Q: What are the target and the starting binder?

A: The target is a nucleotidyltransferase domain-containing protein from Arcicella, possibly a single domain of it: MVDKAFIIKDFTETMKNHYGDRLSKIILYGSYARGDFNEESDIDFLVLLNDEEVRTSKEILNTYKLLYHLTLENNIEISLSAASQKKYELATKAFYRFIKNEGITVYE

The starting binder is a nanobody, numbered sequentially along its chain: QVQLQESGGGLVQAGGSLRLSCAASGRSIVILMNGWYRQAPGKERELVATIDIGGIINYADSVRGRFTIARDNAKNTVYLQMNSLNPEDTAVYYCNANILDRRTEIARLYWGQGTQVTVSS

Co-folded model of the target and the binder:
Amino acid sequence: MVDKAFIIKDFTETMKNHYGDRLSKIILYGSYARGDFNEESDIDFLVLLNDEEVRTSKEILNTYKLLYHLTLENNIEISLSAASQKKYELATKAFYRFIKNEGITVYE
Amino acid sequence: QVQLQESGGGLVQAGGSLRLSCAASGRSIVILMNGWYRQAPGKERELVATIDIGGIINYADSVRGRFTIARDNAKNTVYLQMNSLNPEDTAVYYCNANILDRRTEIARLYWGQGTQVTVSS
């Protein structure tokens, strides 16, 4: 049984503790945002940072242990990506437009 | 997309050895962390060993000195060498991997299907 609200809270507190003032927003997207998830669905998060430039691979290298533990503690597969808030707002590429259409801001 | 495939399980007598393998499939991936876990009948899944991208290794106390985790980055494969096996090591062994997909720039944890290890006395 997946507790969506608990997972969102746990993820959000973990990112707040890690990023502090760098953290701008967290967006839930995918099946959990749409409401059509099942027991095998990932819960998808995009972390937006206040940094002017964000290298997604660097941010993931800095947070992968946190993601690993979050996934195990919640017994659900969690996906993580990171981007600059500013570049996200200006972006037109399909992935970000998809998230802008369906995503739910769970922290701001 | 990305999949993990375990192999190397089986039946072995106490005192024997087995080597488990876990190969990650996929293009343009970065393995951030690998783990081996095991679950015996009627018990919760427990940590056996982890190795991260920097090569830092952790072992459960129950396997320290007997089991060795190692990784072949060229093959995206992690191994678990299990020596001096005893019946208490009987379990389904699962690998996992925290993987960044460079194309999508998304990281997530993947699990294998598990491989049975049975140690007879």

Q: Where do they meet?

A: The target offers a helical face bearing S57, I60, L61, Y64 and Y68, beside a strand running from I78 to S81. The nanobody meets the helical face with all three CDRs and some framework, while CDR3 also follows the strand. All structures and binding effects here are computed estimates, untested by experiment. The starting nanobody is the current lead, and each mutant is made from and compared with the lead at that point.

Q: Is L to T at position 32, with I to A at position 53, predicted to be deleterious to binding?

A: Yes, severely, and no reliable pose emerges. In the lead, L32 of CDR1 rests on the target's I60, L61 and Y64, and I53 of CDR2 on the latter two. Smaller side chains probably leave this hydrophobic patch poorly covered, though the two effects cannot be separated.

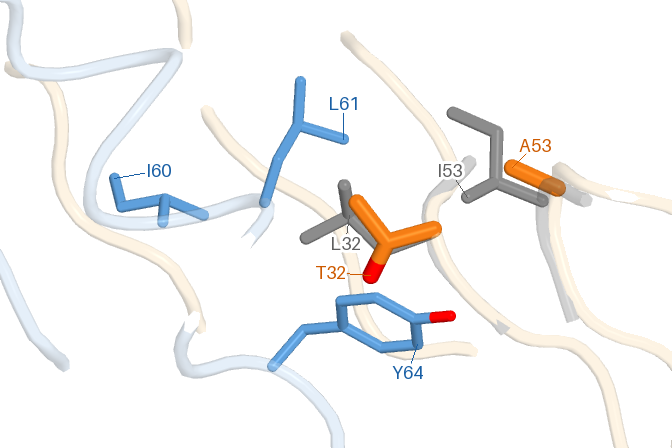
L to T at position 32 and I to A at position 53 are overlaid on the earlier pose near I60, L61 and Y64, with old side chains gray, new ones orange and target residues blue. In every panel, a dashed line is a polar contact in that particular model; the description keeps to bonds found in a majority of the models.

Q: Classify the predicted effect on affinity of L to M at position 100 with A to G at position 107: enhancing, neutral or detrimental?

A: Strongly enhancing, so this becomes the current lead. In CDR3, M100 touches the target's S57 and I60, as leucine did. G107 gives up alanine's contact with I60 but keeps the backbone hydrogen bond to the target's L80.

Elsewhere, the binder's L32 trades Y64 for S57, its M33 trades Y68 for L61, and its Y37 moves its hydrogen bond from Y68 to Y64. Losing a methyl group may let the nanobody settle differently, but neither mutation can be credited alone.

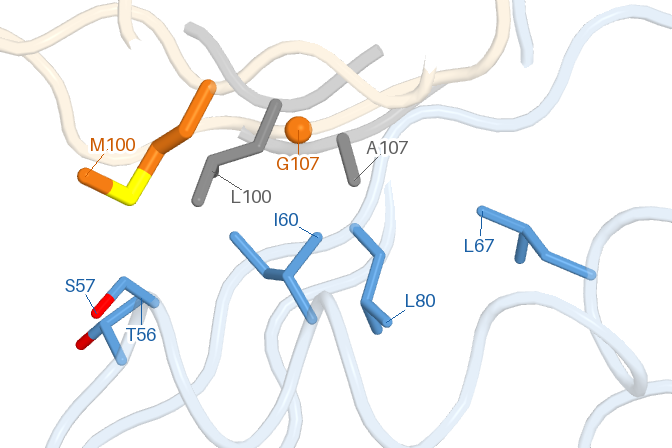
A to G at position 107 and L to M at position 100 appear with the target's S57, I60 and L80.

Q: Gain, loss or no change in predicted binding from E to N at position 105?

A: Essentially no change, and the lead keeps E105. Both residues lie against the target's T56 and hydrogen-bond to its S81 through their backbone, which suggests the negative charge matters little.

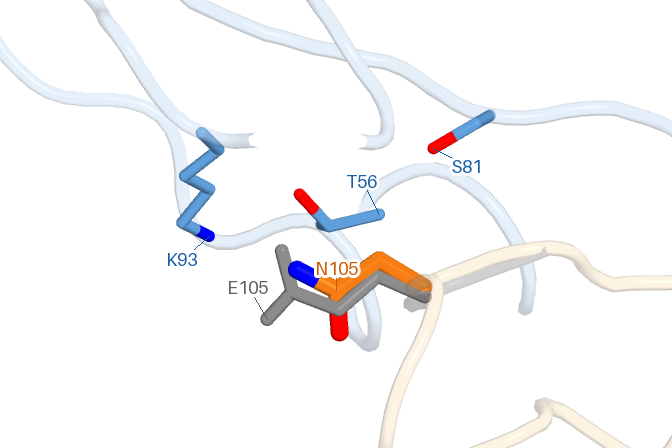
E to N at position 105 is shown with the target's T56, S81 and K93.

Q: I'd welcome your opinion on whether M to E at position 100 pushes predicted affinity up or down.

A: Far down, with no dependable pose. The binder's M100 lies on the target's S57 and I60. Glutamate has similar reach but probably pays heavily to shed water beside an isoleucine.

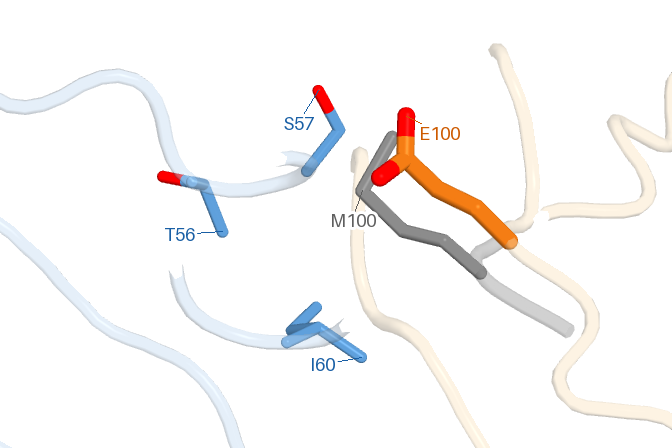
M to E at position 100 is laid onto the earlier pose by the target's T56, S57 and I60.

Q: True or false: L to Y at position 32, with R to N at position 108, is expected to cost binding.

A: True, a great deal, and the pose becomes uncertain. The binder's L32 fits against the target's S57, I60 and L61, where tyrosine may be too bulky. Its R108 forms salt bridges with the target's D42 and E77, which short, neutral asparagine cannot do. Either could account for the loss.

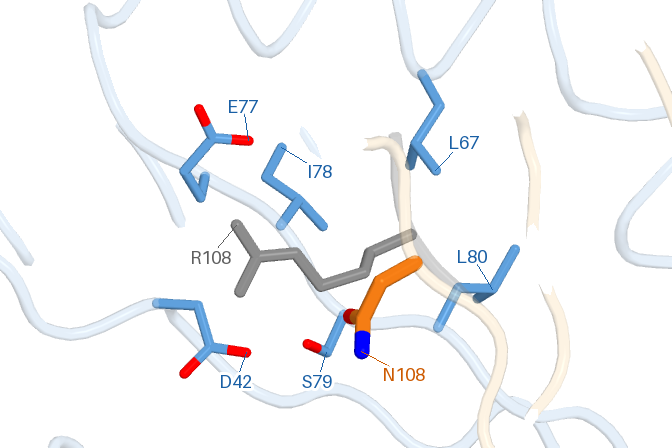
R to N at position 108 is overlaid on the earlier pose near the target's D42, E77 and S79.

Q: Does N to V at position 96, with G to V at position 107, weaken or strengthen the modeled association?

A: It weakens it greatly, leaving no convincing pose. Valine's side chain cannot replace the hydrogen bond from the binder's N96 to the target's Y64. At position 107, its branching may also crowd the backbone pairing with the target's L80.

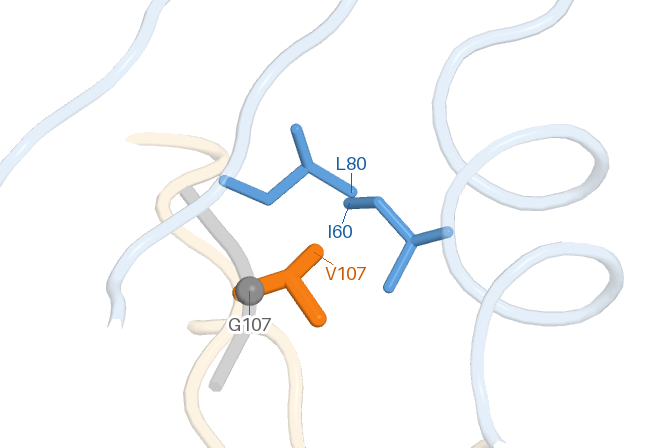
G to V at position 107 is placed on the earlier pose beside the target's I60 and L80.

Q: Is D to P at position 52 deleterious in the predictions?

A: Yes, very. Either residue at this CDR2 position only grazes the target's L61, so direct contact explains little. However, the target's Y64 loses its hydrogen bonds from the binder's Y37 and N96, and its contact with N98. New contacts, from the binder's I53 to L61 and N98 to I60, apparently do not compensate. Proline's rigid backbone may disturb how the nanobody sits.

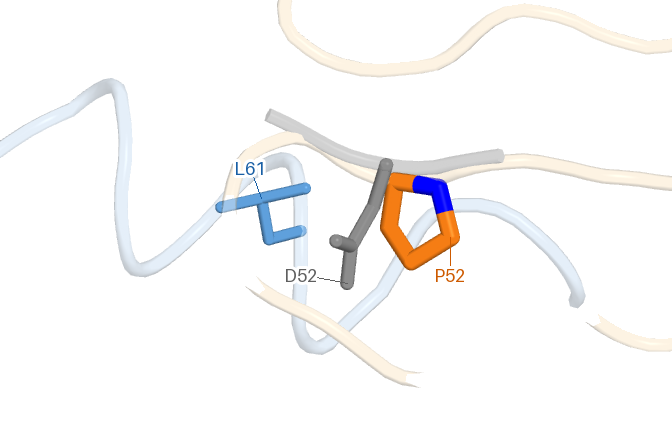
D to P at position 52 is shown next to the target's L61.

Q: How would you classify the computed effect of N to V at position 96 with R to I at position 108?

A: Highly detrimental, with no trustworthy pose. These hydrocarbon side chains can supply neither N96's hydrogen bond to the target's Y64 nor R108's salt bridges to its D42 and E77. Both polar links plausibly matter, but their shares are unknown.

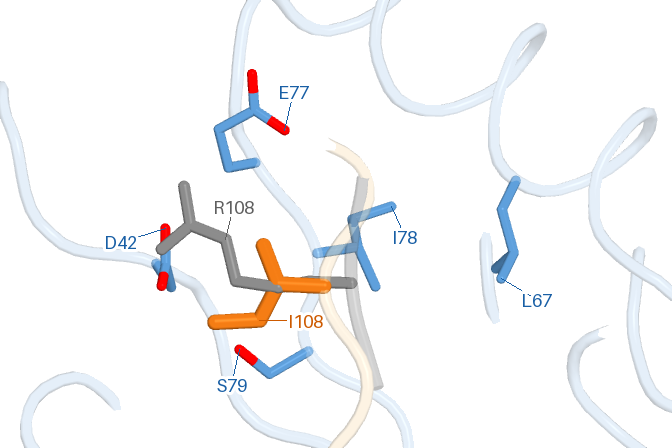
R to I at position 108 appears with the target's D42, E77 and S79.

Q: Gain, loss or no change from E to T at position 105 with G to D at position 107?

A: A large predicted loss, without a settled pose. The binder's E105 and G107 make backbone hydrogen bonds to the target's S81 and L80, respectively. Since position 105 tolerates asparagine, suspicion falls more on the aspartate, which would bring charge near the target's I60. Threonine may still contribute.

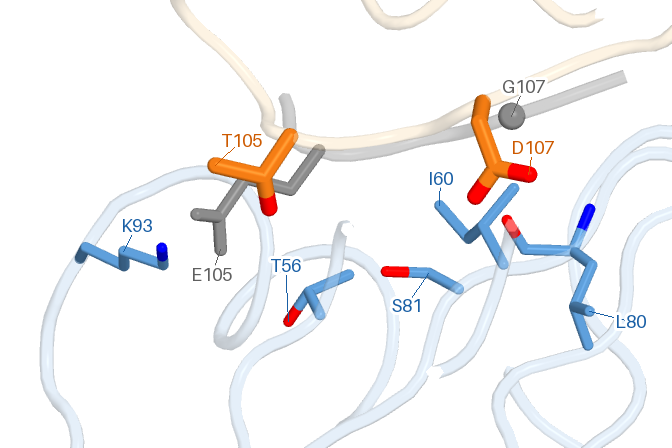
E to T at position 105 and G to D at position 107 are overlaid on the earlier pose near the target's T56, I60, L80 and S81.

Q: Does L to D at position 32 push expected affinity up or down?

A: Sharply down, and the binder finds no clear pose. This mutation isolates L32, which covers the target's S57, I60 and L61. A short, charged side chain probably suits that largely nonpolar surface badly.

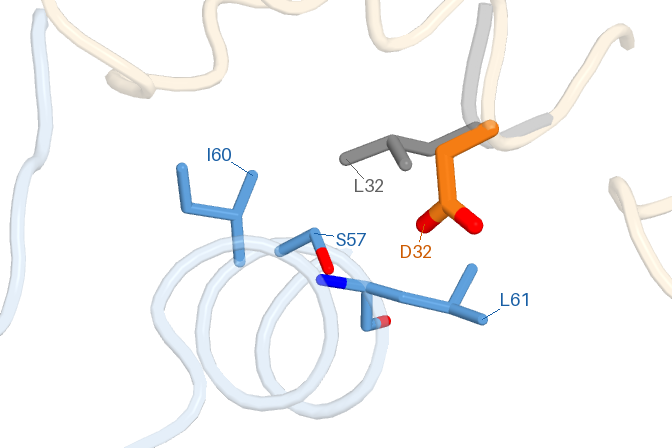
L to D at position 32 is laid onto the earlier pose by the target's S57, I60 and L61.

Q: True or false: L to Y at position 109 would cost predicted binding.

A: True, much is lost, along with any reliable pose. L109 in CDR3 nestles among the target's Y64, L67 and Y68. A long, rigid ring with a hydroxyl tip may not fit where leucine does.

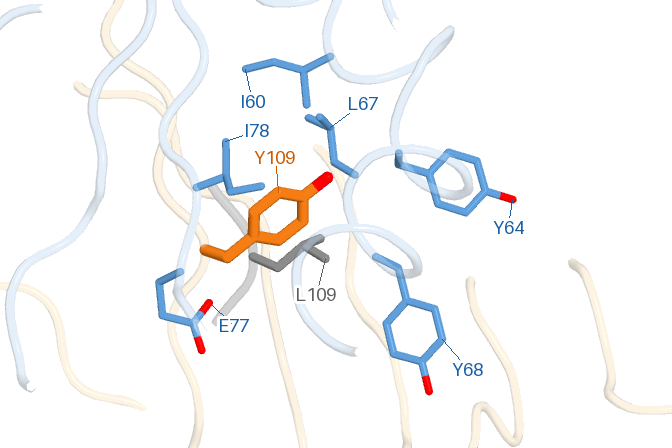
L to Y at position 109 is shown with the target's Y64, L67 and Y68.

Q: Does G to K at position 107, with R to P at position 108, weaken or strengthen the computed association?

A: It weakens it drastically, and no credible pose remains. Lysine adds bulk and charge where the binder's backbone meets the target's L80. Proline cannot form the salt bridges to the target's D42 and E77, and may distort that backbone too.

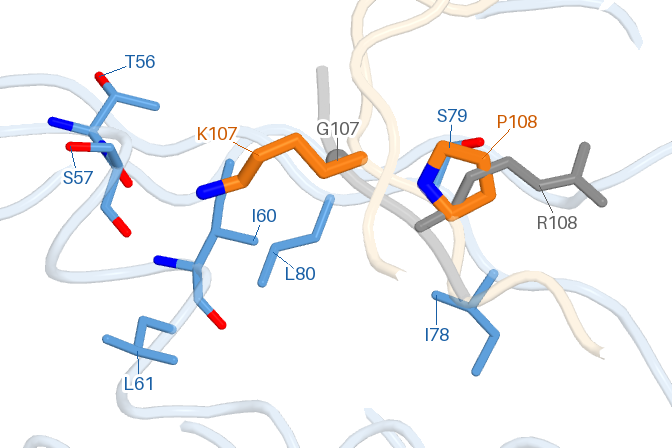
G to K at position 107 and R to P at position 108 are placed on the earlier pose near the target's I60, I78, S79 and L80.

Q: Is I to N at position 106, with G to E at position 107, expected to be deleterious?

A: Yes, strongly, and the pose is unresolved. The binder's I106 rests on the target's S79 and F95, and polar asparagine is probably a poor partner for that phenyl ring. Glutamate could separately obstruct the pairing with the target's L80.

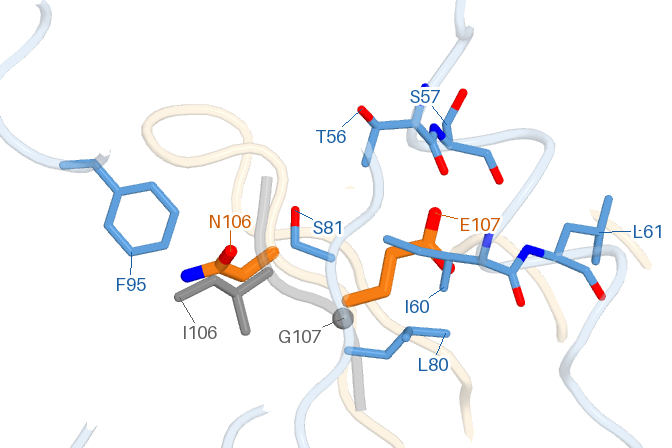
I to N at position 106 and G to E at position 107 are overlaid on the earlier pose by the target's I60, L80 and F95.

Q: Is I to V at position 106 enhancing, neutral or detrimental for predicted affinity?

A: Enhancing, and this mutant becomes the current lead. Valine keeps the contacts with the target's S79 and F95, and the binder's T104 now reaches F95 too. Trimming one carbon while staying hydrophobic may let the loop lie closer.

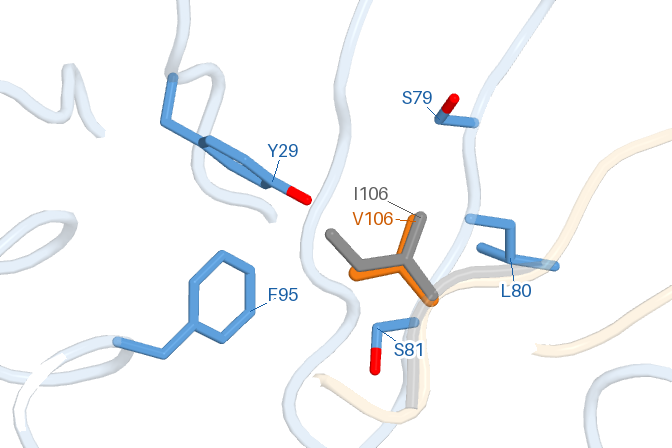
I to V at position 106 appears with the target's Y29, S79 and F95.

Q: Gain, loss or no change from G to D at position 107 with L to A at position 109?

A: A heavy computed loss, with no dependable pose. Aspartate again adds charge by the backbone bond to the target's L80, while alanine is probably too short to replace leucine against its Y64, L67 and Y68. Either may be responsible.

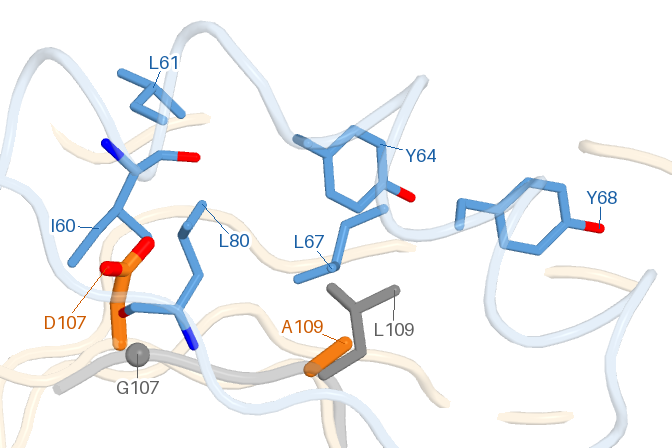
G to D at position 107 and L to A at position 109 are laid onto the earlier pose near the target's Y64, L67, Y68 and L80.

Q: In your view, does L to N at position 32, with G to A at position 107, move predicted affinity up or down?

A: A long way down, and the pose is in doubt. Asparagine makes the binder's contact with the target's S57 and I60 polar, while alanine restores a methyl group near the bond to L80. The starting design holds a pose with A107, so position 32 seems the likelier cause, though it is not isolated.

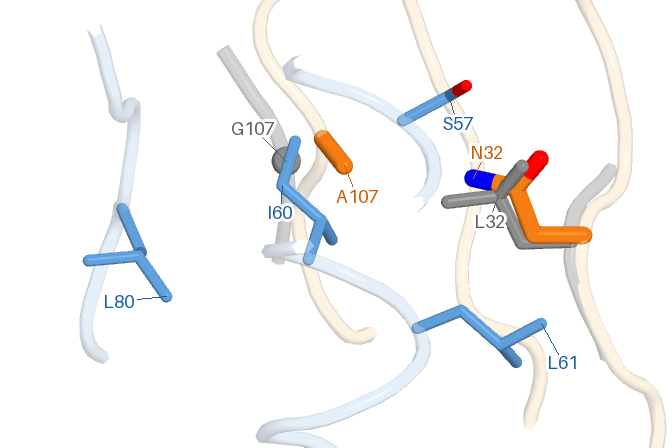
L to N at position 32 and G to A at position 107 are overlaid on the earlier pose beside the target's S57, I60 and L80.

Q: True or false: N to E at position 98 would cost some modeled binding.

A: True, binding is lost. N98 in CDR3 touches the target's Y64, and glutamate reaches both Y64 and I60. The extra contact probably does not repay placing a charge on a hydrophobic surface.

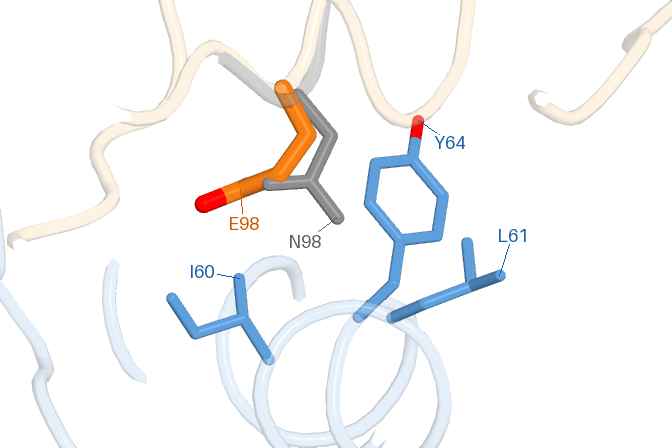
N to E at position 98 is shown with the target's I60, L61 and Y64.

Q: Does M to L at position 33, with N to L at position 98, weaken or strengthen the predicted association?

A: It strengthens it, and both mutations join the current lead. L33 in CDR1 keeps methionine's contacts with the target's L61 and Y64. L98 covers the target's I60, L61 and Y64, where asparagine touched only Y64. That wider nonpolar contact is a plausible reason, although neither mutation is assessed alone.

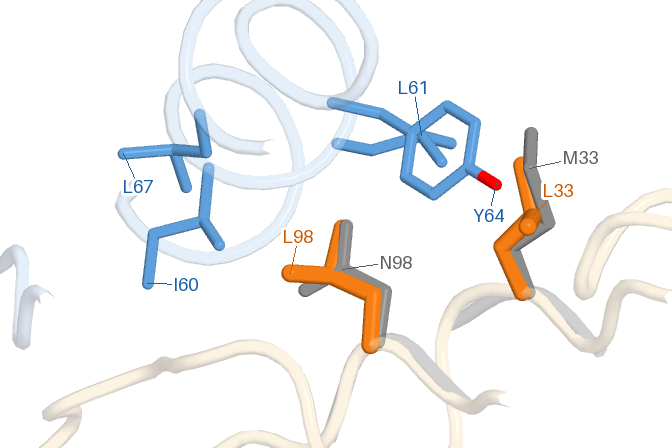
M to L at position 33 and N to L at position 98 appear with the target's I60, L61 and Y64.

Q: Which design is best overall?

A: The one carrying L33, L98, M100, V106 and G107, which has a confidently modeled interface and is predicted to bind far better than the start: QVQLQESGGGLVQAGGSLRLSCAASGRSIVILLNGWYRQAPGKERELVATIDIGGIINYADSVRGRFTIARDNAKNTVYLQMNSLNPEDTAVYYCNALIMDRRTEVGRLYWGQGTQVTVSS

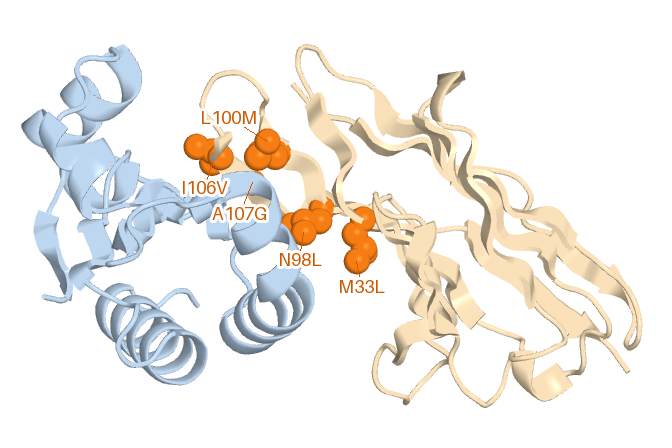
The whole final complex shows the target in pale blue, the binder in pale orange and side chains that differ from the start as orange spheres.

Q: What does this target want from a binder?

A: The predictions favor medium-sized hydrophobic side chains over the target's helical face, from S57 to Y68: leucine at binder positions 32, 33, 98 and 109, and methionine at 100. Along the strand, they favor valine at 106 against the target's F95, and glycine at 107, whose backbone pairs with L80. Position 105 also bonds through its backbone and accepts glutamate or asparagine.

The favored designs keep polar groups where these have partners: the binder's Y37 and N96 with the target's Y64, and its R108 with D42 and E77. The predictions argue against negative charge at 32, 98 or 100, tyrosine at 109 and proline at 52. They also disfavor bulk or charge at 107 and replacing N96 or R108, though that evidence comes only from paired mutations.